# Fitting a nanobody to the cysteine loop of a heavy-metal-associated domain

This site posed a mixed chemical problem: a cluster of cysteines, offering mostly nonpolar contact, lay among acidic side chains and lysines that needed water or polar partners. The target was a heavy-metal-associated domain-containing protein from Eubacteriales, and the binder was a nanobody. All structures and outcomes here came from computer prediction, and none from experiment.

Target: MRVFMSKQYLLEGLCCEKCAAKIEKGINQLGGVQKAAVDPETTILSIDFKPDATADSLFEEIKKIVETNDPDVVIKNGVA

Starting nanobody: QVQLVESGGGLVQAGGSLRLSCGASGTTSIFDGMGWYRQASGKQRELVASIWGSGRINYADSVKGRFTISRDNAKNTVYLQMNSLKPEDTAVYYCKAVDSDDDSDYHYWGQGTQVTVSS

Structure prediction before any mutation:
């Protein structure tokens, strides 16, 4: 059984359901991502990574996807 | 063509209240999201409150329990009721609106309205 690494980011300022859906879709299409979801209630983006990938290695691509879909969102580390 | 205009700012004593309004012109569409941000002199702009197209609301921790965001879709207007104001709330307050479709996201900003809270 593979162990998936997980990371959470707070998408501070996200206020658009369509924008959130585009962010999810873009991140789910990245190589190395097993699953990504945005929770509208908390504005937390949760990402499960495939075993060969790390959050650090994909962060710039994740950041670009978020900023492309909402340039005013501030990405912060989520709560543990 | 879309324009957001803030109003309701001014000078108020600590403990006082203000109500900000942000009206939109140049569109009949209901925005997918709206919000209020603020920027104090020498600091980065920060989120104050946001309201989603679904009606979901988020607040910055520093304003929870004191500020209330609301919107009136018939008037295409968003409001920020600010109670129990503190000198730390002094900033320029900006309205933001988001209109998103399948191919494009449109983000609009107002010009800002000054809020000054004195002791």
């Amino acid at each position: 059984m593979r162990v998936f690494m997980s990371k959470q980011y707070l998408l501070e300022g996200l206020c658009c359901e369509k924008c959130a859906a585009k962010i999810e879709k873009g991140i789910n299409q990245l190589g190395g991502v097993q699953k990504a979801a945005v929770d509208p209630e908390t504005t937390i983006l949760s990402i499960d990574f495939k075993p060969d990938a790390t959050a650090d290695s994909l962060f710039e691509e994740i950041k670009k996807i978020v900023e492309t879909n909402d340039p005013d969102v501030v990405i912060k580390n989520g709560v543990a | 063509q879309v324009q957001l205009v803030e109003s309701g700012g001014g000078l108020v004593q600590a403990g006082g209240s203000l109500r900000l309004s942000c009206g939109a012109s140049g569109t009949t569409s209901i925005f997918d999201g709206m919000g209020w941000y603020r920027q104090a002199s020498g600091k980065q702009r920060e989120l104050v409150a946001s309201i989603w197209g679904s009606g979901r609301i988020n607040y910055a921790d520093s304003v929870k329990g004191r500020f209330t965001i609301s919107r009136d879709n018939a008037k295409n207007t968003v409001y920020l009721q600010m109670n129990s104001l503190k000198p730390e709330d002094t900033a320029v307050y900006y309205c933001k609106a988001v209109d998103s479709d399948d191919d494009s996201d449109y983000h609009y900003w107002g010009q800002g309205t000054q809020v000054t809270v004195s002791s």

Numbering is sequential along each chain, without an antibody scheme. Each candidate was compared with the baseline, the best design up to that point.

## The CDRs around the cysteine loop and adjoining helix

The first candidate combined Gly33 to Asn in CDR1 with Asp101 to Tyr in CDR3. Gly33 had grazed the target's Cys15, and the backbone of Asp101 had hydrogen-bonded to its Lys22. Predicted affinity fell sharply. No reliable binding pose emerged, and the pair alone could not show which swap was responsible.

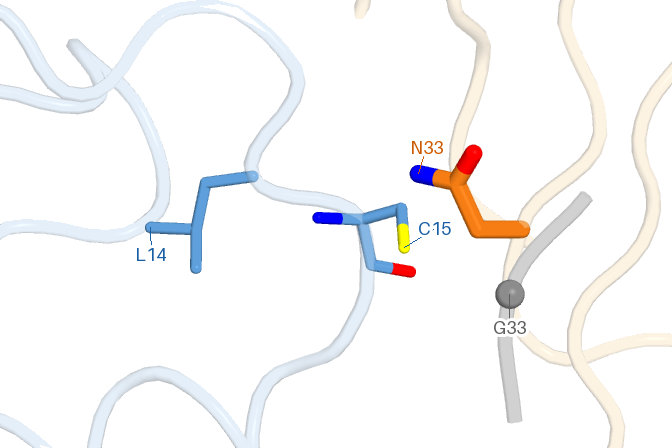
Gly33 to Asn near the target's Leu14 and Cys15, with the old side chain gray, the new one orange and target residues blue. In every panel, a dashed line is a polar contact in that particular model; the description keeps to bonds found in a majority of the models.

Next came Ser54 to Lys in CDR2, where the serine had hydrogen-bonded to the target's Glu17 through both backbone and side chain. Predicted affinity fell, and the pose became uncertain. Lysine might have complemented the glutamate's charge, but was perhaps too long for so close an approach.

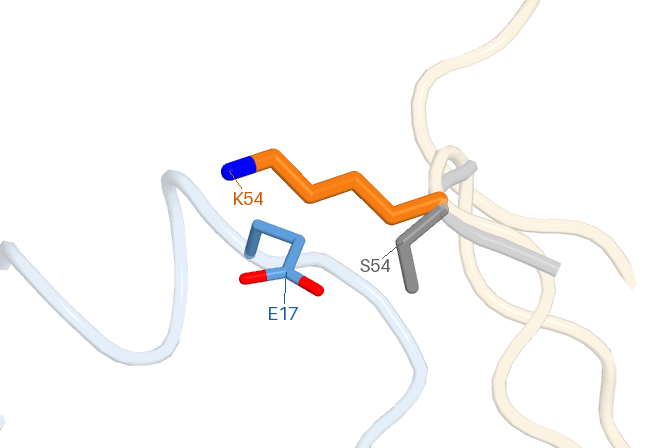
Ser54 to Lys beside the target's Glu17.

Trp52 to Tyr was paired with His107 to Arg. In CDR2, Trp52 had covered the target's Leu14 through Glu17 and Pro40, hydrogen-bonding to the Leu14 backbone. In CDR3, His107 had rested on Asp70 and Pro71 and bonded to Asp72. Predicted affinity held steady. Tyrosine kept most of the packing and bonded to the Leu14 and Pro40 backbones, while arginine reached Asp70 and the Asn69 backbone. Gains and losses across the interface apparently balanced.

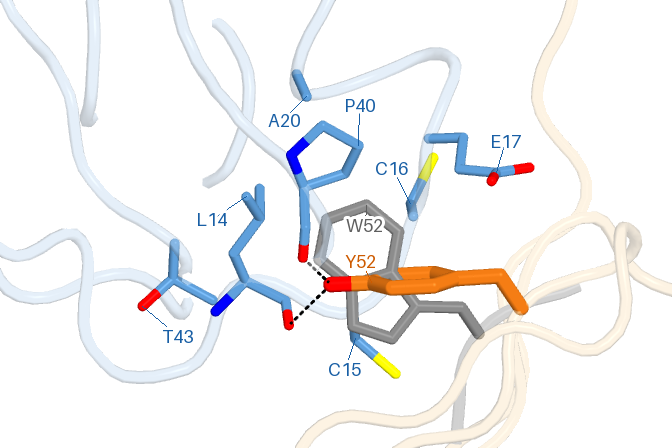
Trp52 to Tyr among the target's Leu14 through Glu17 and Pro40.

Asp101 to Glu lengthened a residue that held the target's Lys22 through its backbone. Predicted affinity was essentially unchanged, and that bond survived.

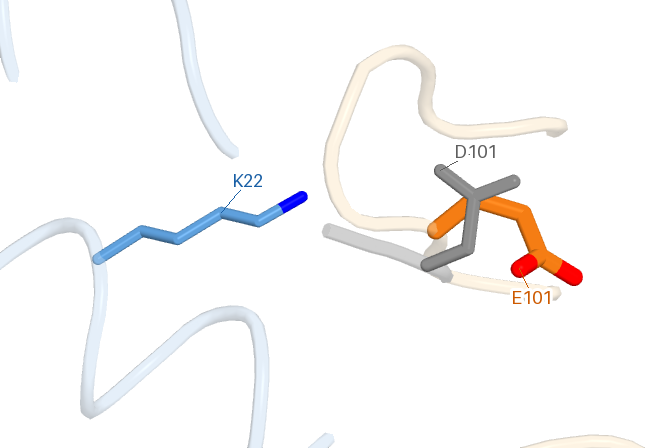
Asp101 to Glu near the target's Lys22.

Asp101 to Asn removed the charge from the same Lys22 partner. This left predicted affinity level. The backbone bond persisted again, suggesting that the acid itself contributed little.

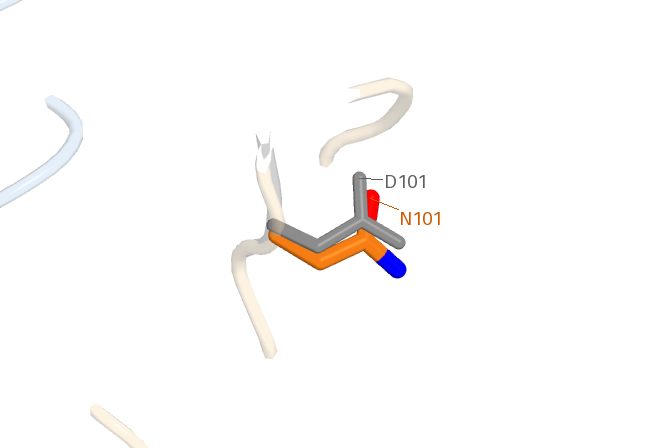
Asp101 to Asn, with no target residue near enough to draw.

Gly33 to Asn was then tried alone, at the edge of the target's Cys15. A steep fall in predicted affinity followed, with no dependable pose. This swap was therefore enough to account for the first candidate's result. Glycine probably left needed room or allowed a backbone shape that asparagine disfavored.

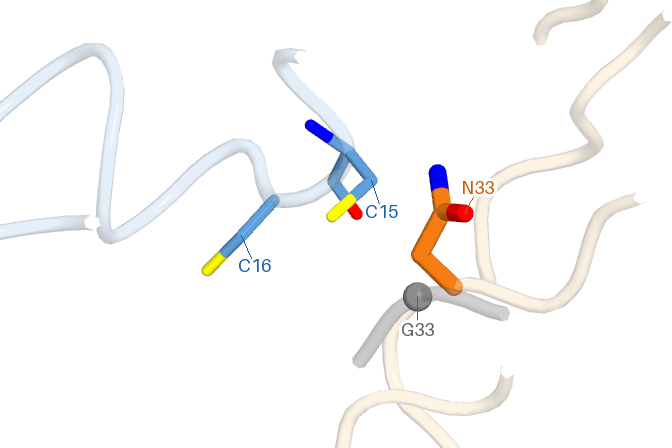
Gly33 to Asn beside the target's Cys15 and Cys16.

Trp52 to Leu replaced the ring lying across the target's cysteine loop and Pro40 with a branched aliphatic group. Predicted affinity fell heavily, and the nanobody could not be placed convincingly. Hydrophobicity alone seemed insufficient.

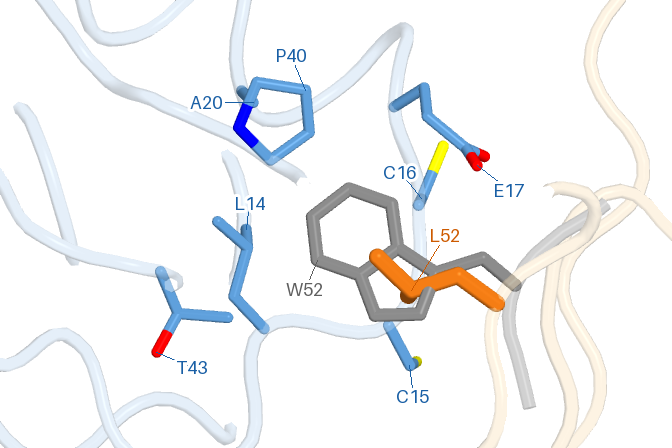
Trp52 to Leu facing the target's Leu14 through Glu17 and Pro40.

Trp52 to Val put a shorter side chain over that same patch. The fall in predicted affinity was again large, and the pose unresolved. Since the tyrosine candidate had held up, the position likely needed a broad aromatic face, perhaps with a hydrogen-bond donor.

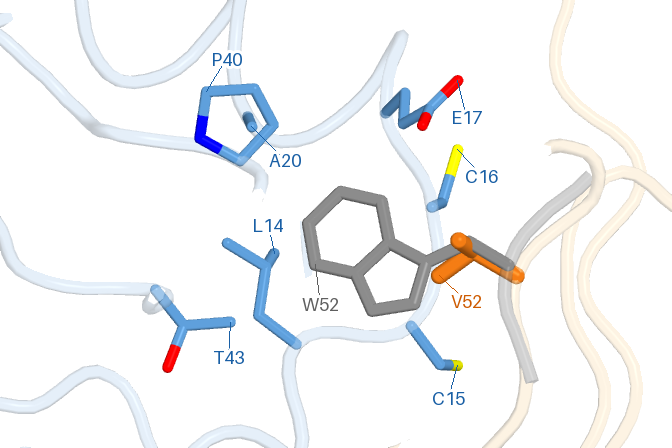
Trp52 to Val facing the target's Leu14 through Glu17 and Pro40.

Ser50 to Ala removed a CDR2 hydroxyl that only brushed the target's Leu14 and Cys15. Predicted affinity hardly moved. Alanine made the same faint contact, so the hydroxyl appeared dispensable.

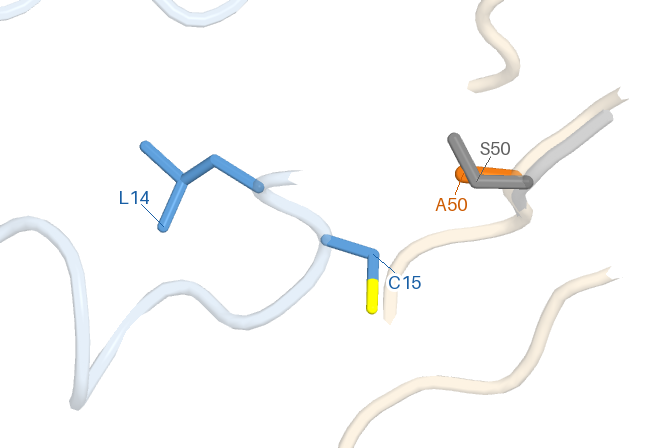
Ser50 to Ala near the target's Leu14 and Cys15.

Val98 to Phe enlarged the CDR3 residue resting against the target's Cys16. Predicted affinity fell a long way, and no credible pose remained. The ring probably overfilled a space that suited valine. The baseline was still the starting design.

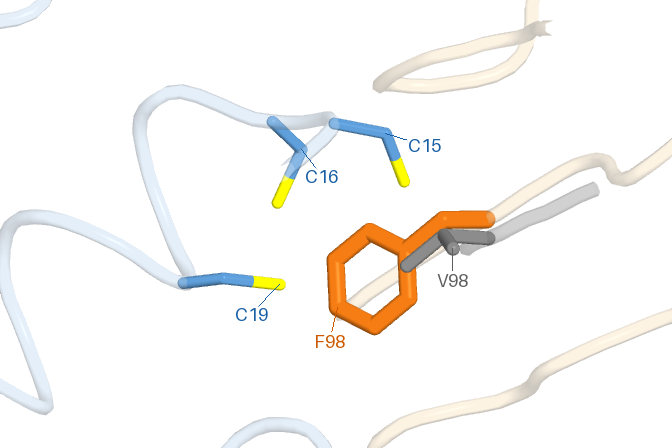
Val98 to Phe beside the target's Cys15, Cys16 and Cys19.

## The rim from Lys22 to Pro40

Asp105 to Asn altered a CDR3 residue that formed a salt bridge with the target's Lys22. Predicted affinity rose, and this candidate became the baseline. Asparagine hydrogen-bonded to Lys22, settled against Cys19 and bonded to the Asn69 backbone. An amide can donate as well as accept hydrogen bonds and is cheaper to bury than a carboxylate, which plausibly outweighed the lost salt bridge.

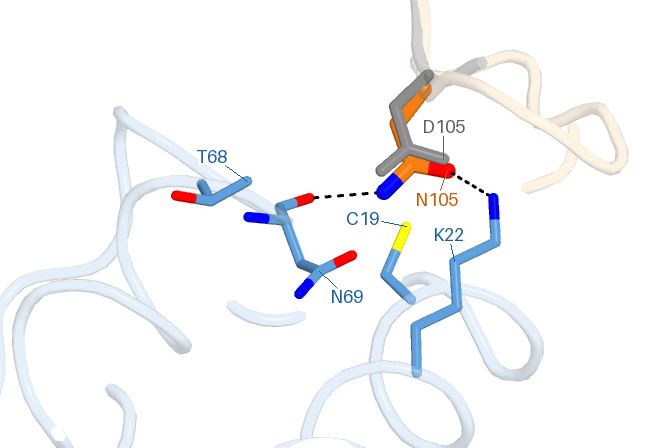
Asp105 to Asn among the target's Cys19, Lys22, Thr68 and Asn69.

Gly53 to Arg added a side chain in CDR2, where glycine had skimmed the target's Cys15 and Glu17. There was no real change in predicted affinity. Arginine found no lasting partner, and the binder's Trp52 lost its bond to the Leu14 backbone, apparently at little cost.

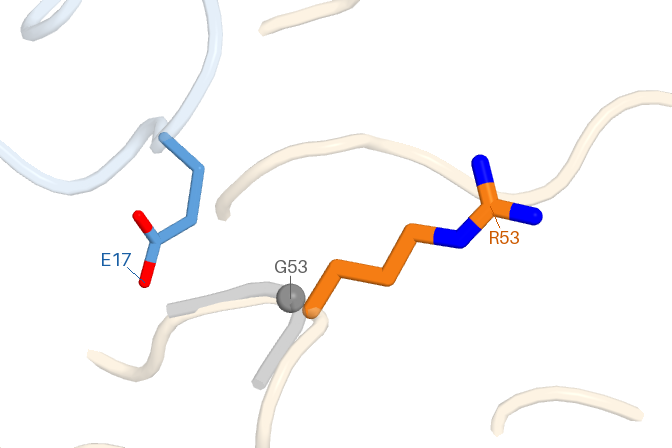
Gly53 to Arg near the target's Glu17.

Ser100 to Asp introduced an acid in CDR3, where serine had touched the target's Lys18 and bonded to Lys22. Predicted affinity stayed about the same. Aspartate formed a salt bridge with Lys22 and contacted Cys16, Lys18 and Cys19, but the binder's Asn105 lost its Lys22 bond. The two may have competed for that lysine.

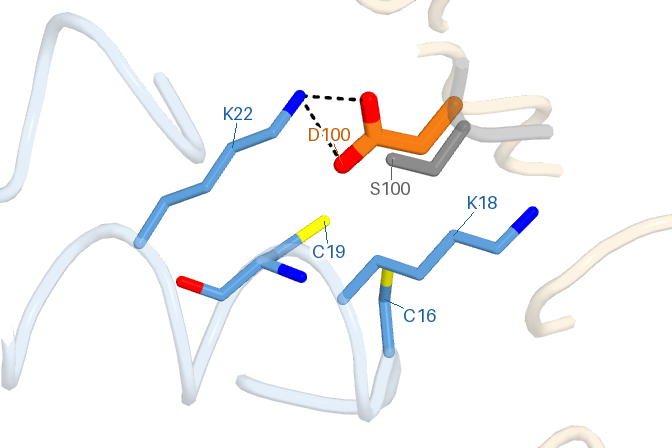
Ser100 to Asp among the target's Cys16, Lys18, Cys19 and Lys22.

Arg56 to Trp changed a CDR2 residue that lay against the target's Pro40 and Glu41 and formed a salt bridge with the latter. With this swap predicted affinity rose, and Trp56 joined Asn105 in the baseline. Tryptophan kept the packing, and the binder's Ser54 now also nestled against Glu17. A rigid ring against proline was probably worth more than an exposed ion pair.

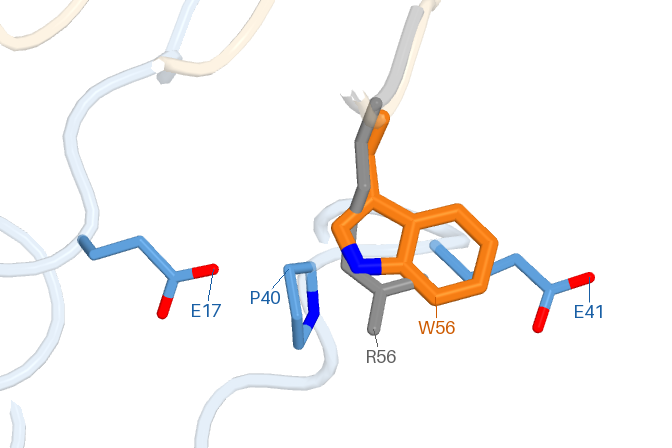
Arg56 to Trp near the target's Glu17, Pro40 and Glu41.

Asp32 to Ser in CDR1 came together with Ser100 to Arg. Asp32 had touched the target's Cys16 and formed a salt bridge with Lys18, while Ser100 had contacted Lys18 and Lys22. Predicted affinity fell drastically, leaving no trustworthy pose. Removing an acid and adding a base beside these lysines may have caused repulsion, though neither swap was tested alone.

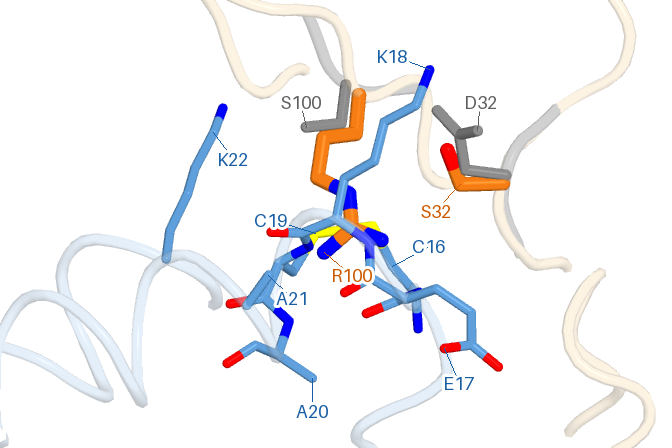
Ser100 to Arg and Asp32 to Ser, laid onto the earlier design's pose beside the target's Cys16 through Lys22.

Ser104 to Arg changed another CDR3 residue whose backbone bonded to the target's Lys22. Predicted affinity was little affected. Arginine kept only a glancing contact with the lysine, suggesting that the bond was minor.

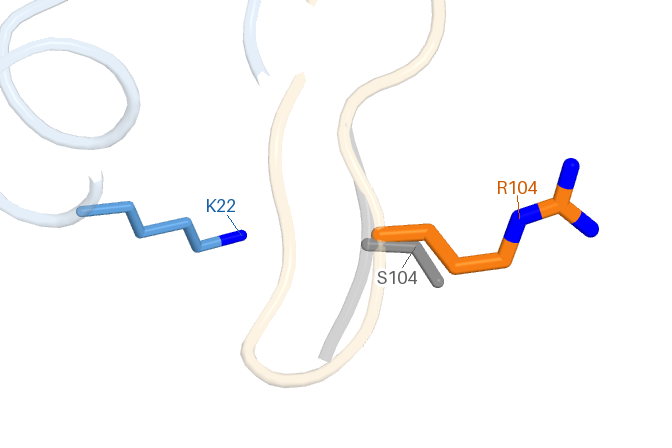
Ser104 to Arg near the target's Lys22.

Ser54 to Thr was combined with Ser104 to Ala, replacing serines that bonded to the target's Glu17 and Lys22, respectively. Predicted affinity neither rose nor fell appreciably. Both bonds disappeared, although threonine still leaned on Glu17. Set beside the lysine result, this suggested that compactness at position 54 mattered more than the bond.

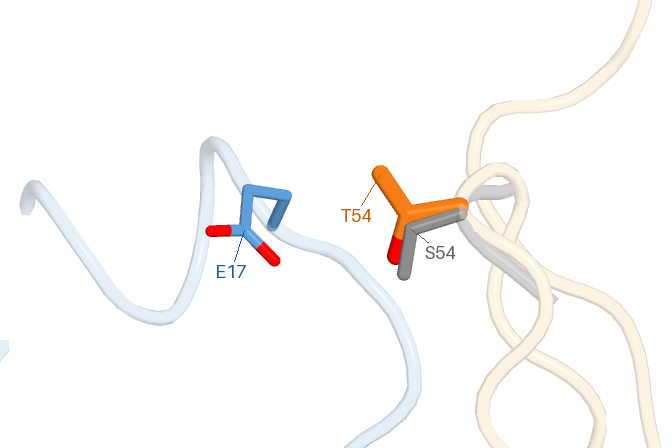
Ser54 to Thr beside the target's Glu17.

## Around Cys15 and Cys19

Met34 to Val in CDR1 was paired with Gly53 to Arg, both at positions only marginally touching the target's Cys15. Predicted affinity rose, and both swaps entered the baseline. Their contacts stayed marginal, while the binder's Asn58 gained a bond to the Pro40 backbone and its Trp52 lost contact with Thr43. These shifts did not clearly explain the gain. Arg53 alone had been neutral on an earlier baseline, but Val34 was never isolated, so the credit belonged to the pair.

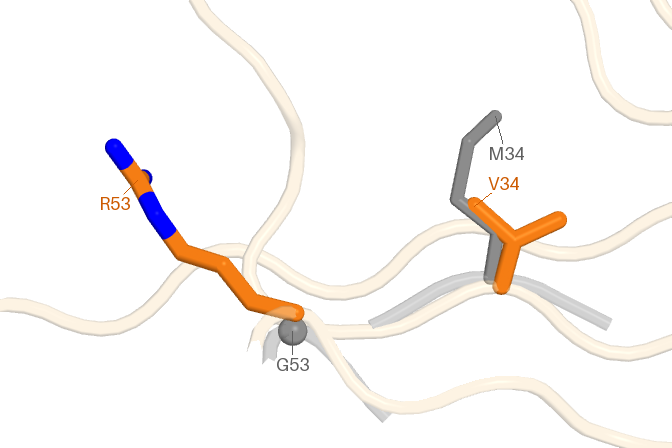
Met34 to Val and Gly53 to Arg, with no target residue near enough to draw.

Trp52 to Tyr was tried with Asn105 to Arg. Trp52 had spanned the target's Leu14 through Glu17, Ala20 and Pro40, while Asn105 had touched Cys19 and bonded to Lys22 and Asn69. Predicted affinity fell steeply, and the pose was no longer well defined. Tyrosine had been tolerated in another context, so a bulky positive charge beside Lys22 was the likelier cause, though this remained unproven.

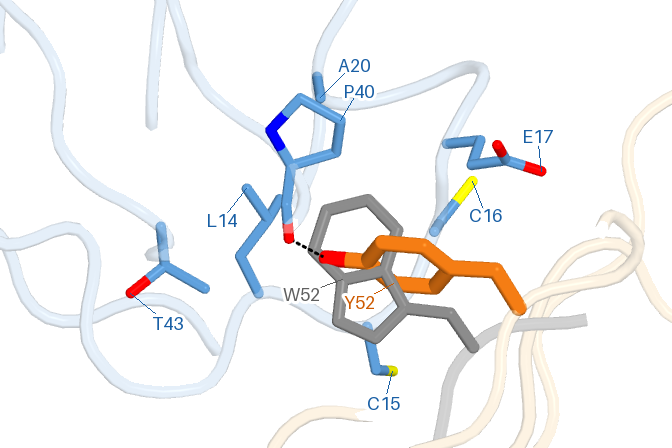
Trp52 to Tyr among the target's Leu14 through Glu17, Ala20 and Pro40.

## The whole interface

The best design carried Met34 to Val, Gly53 to Arg, Arg56 to Trp and Asp105 to Asn. Its predicted affinity was far above that of the start, and its interface was modelled with moderate confidence.

Final nanobody: QVQLVESGGGLVQAGGSLRLSCGASGTTSIFDGVGWYRQASGKQRELVASIWRSGWINYADSVKGRFTISRDNAKNTVYLQMNSLKPEDTAVYYCKAVDSDDDSNYHYWGQGTQVTVSS

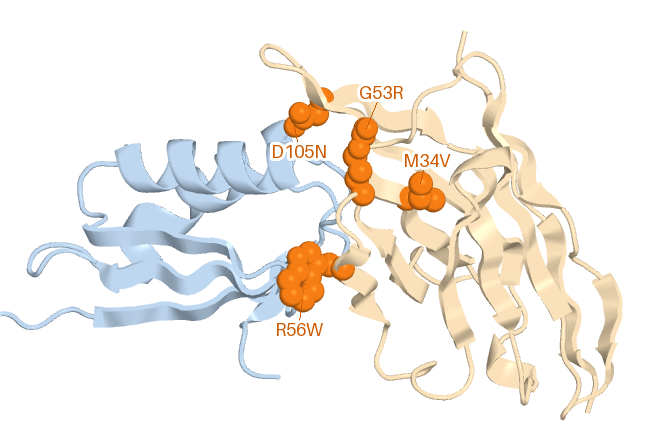
The final complex, with the target pale blue, the binder pale orange and side chains that differ from the start as orange spheres.

The predictions favored a large aromatic at binder position 52 across the target's cysteine loop, tryptophan at 56 against Pro40, and a neutral amide at 105 between Cys19, Lys22 and Asn69. Around these, they favored glycine at 33, compact residues at 54 and 98, and Val34 together with Arg53. The binder's Arg45 and Lys96 supplied salt bridges to the target's acidic Asp70 to Asp72 loop, but were never varied. Positions 50, 101 and 104 tolerated the swaps that could be assessed there.

The modelled results argued against aliphatic replacements at 52 and against Asn33, Lys54 or Phe98. Less certainly, they warned against arginine at 100 or 105, close to the target's lysines. Overall, they favored close packing and well-placed neutral hydrogen bonds over extra salt bridges.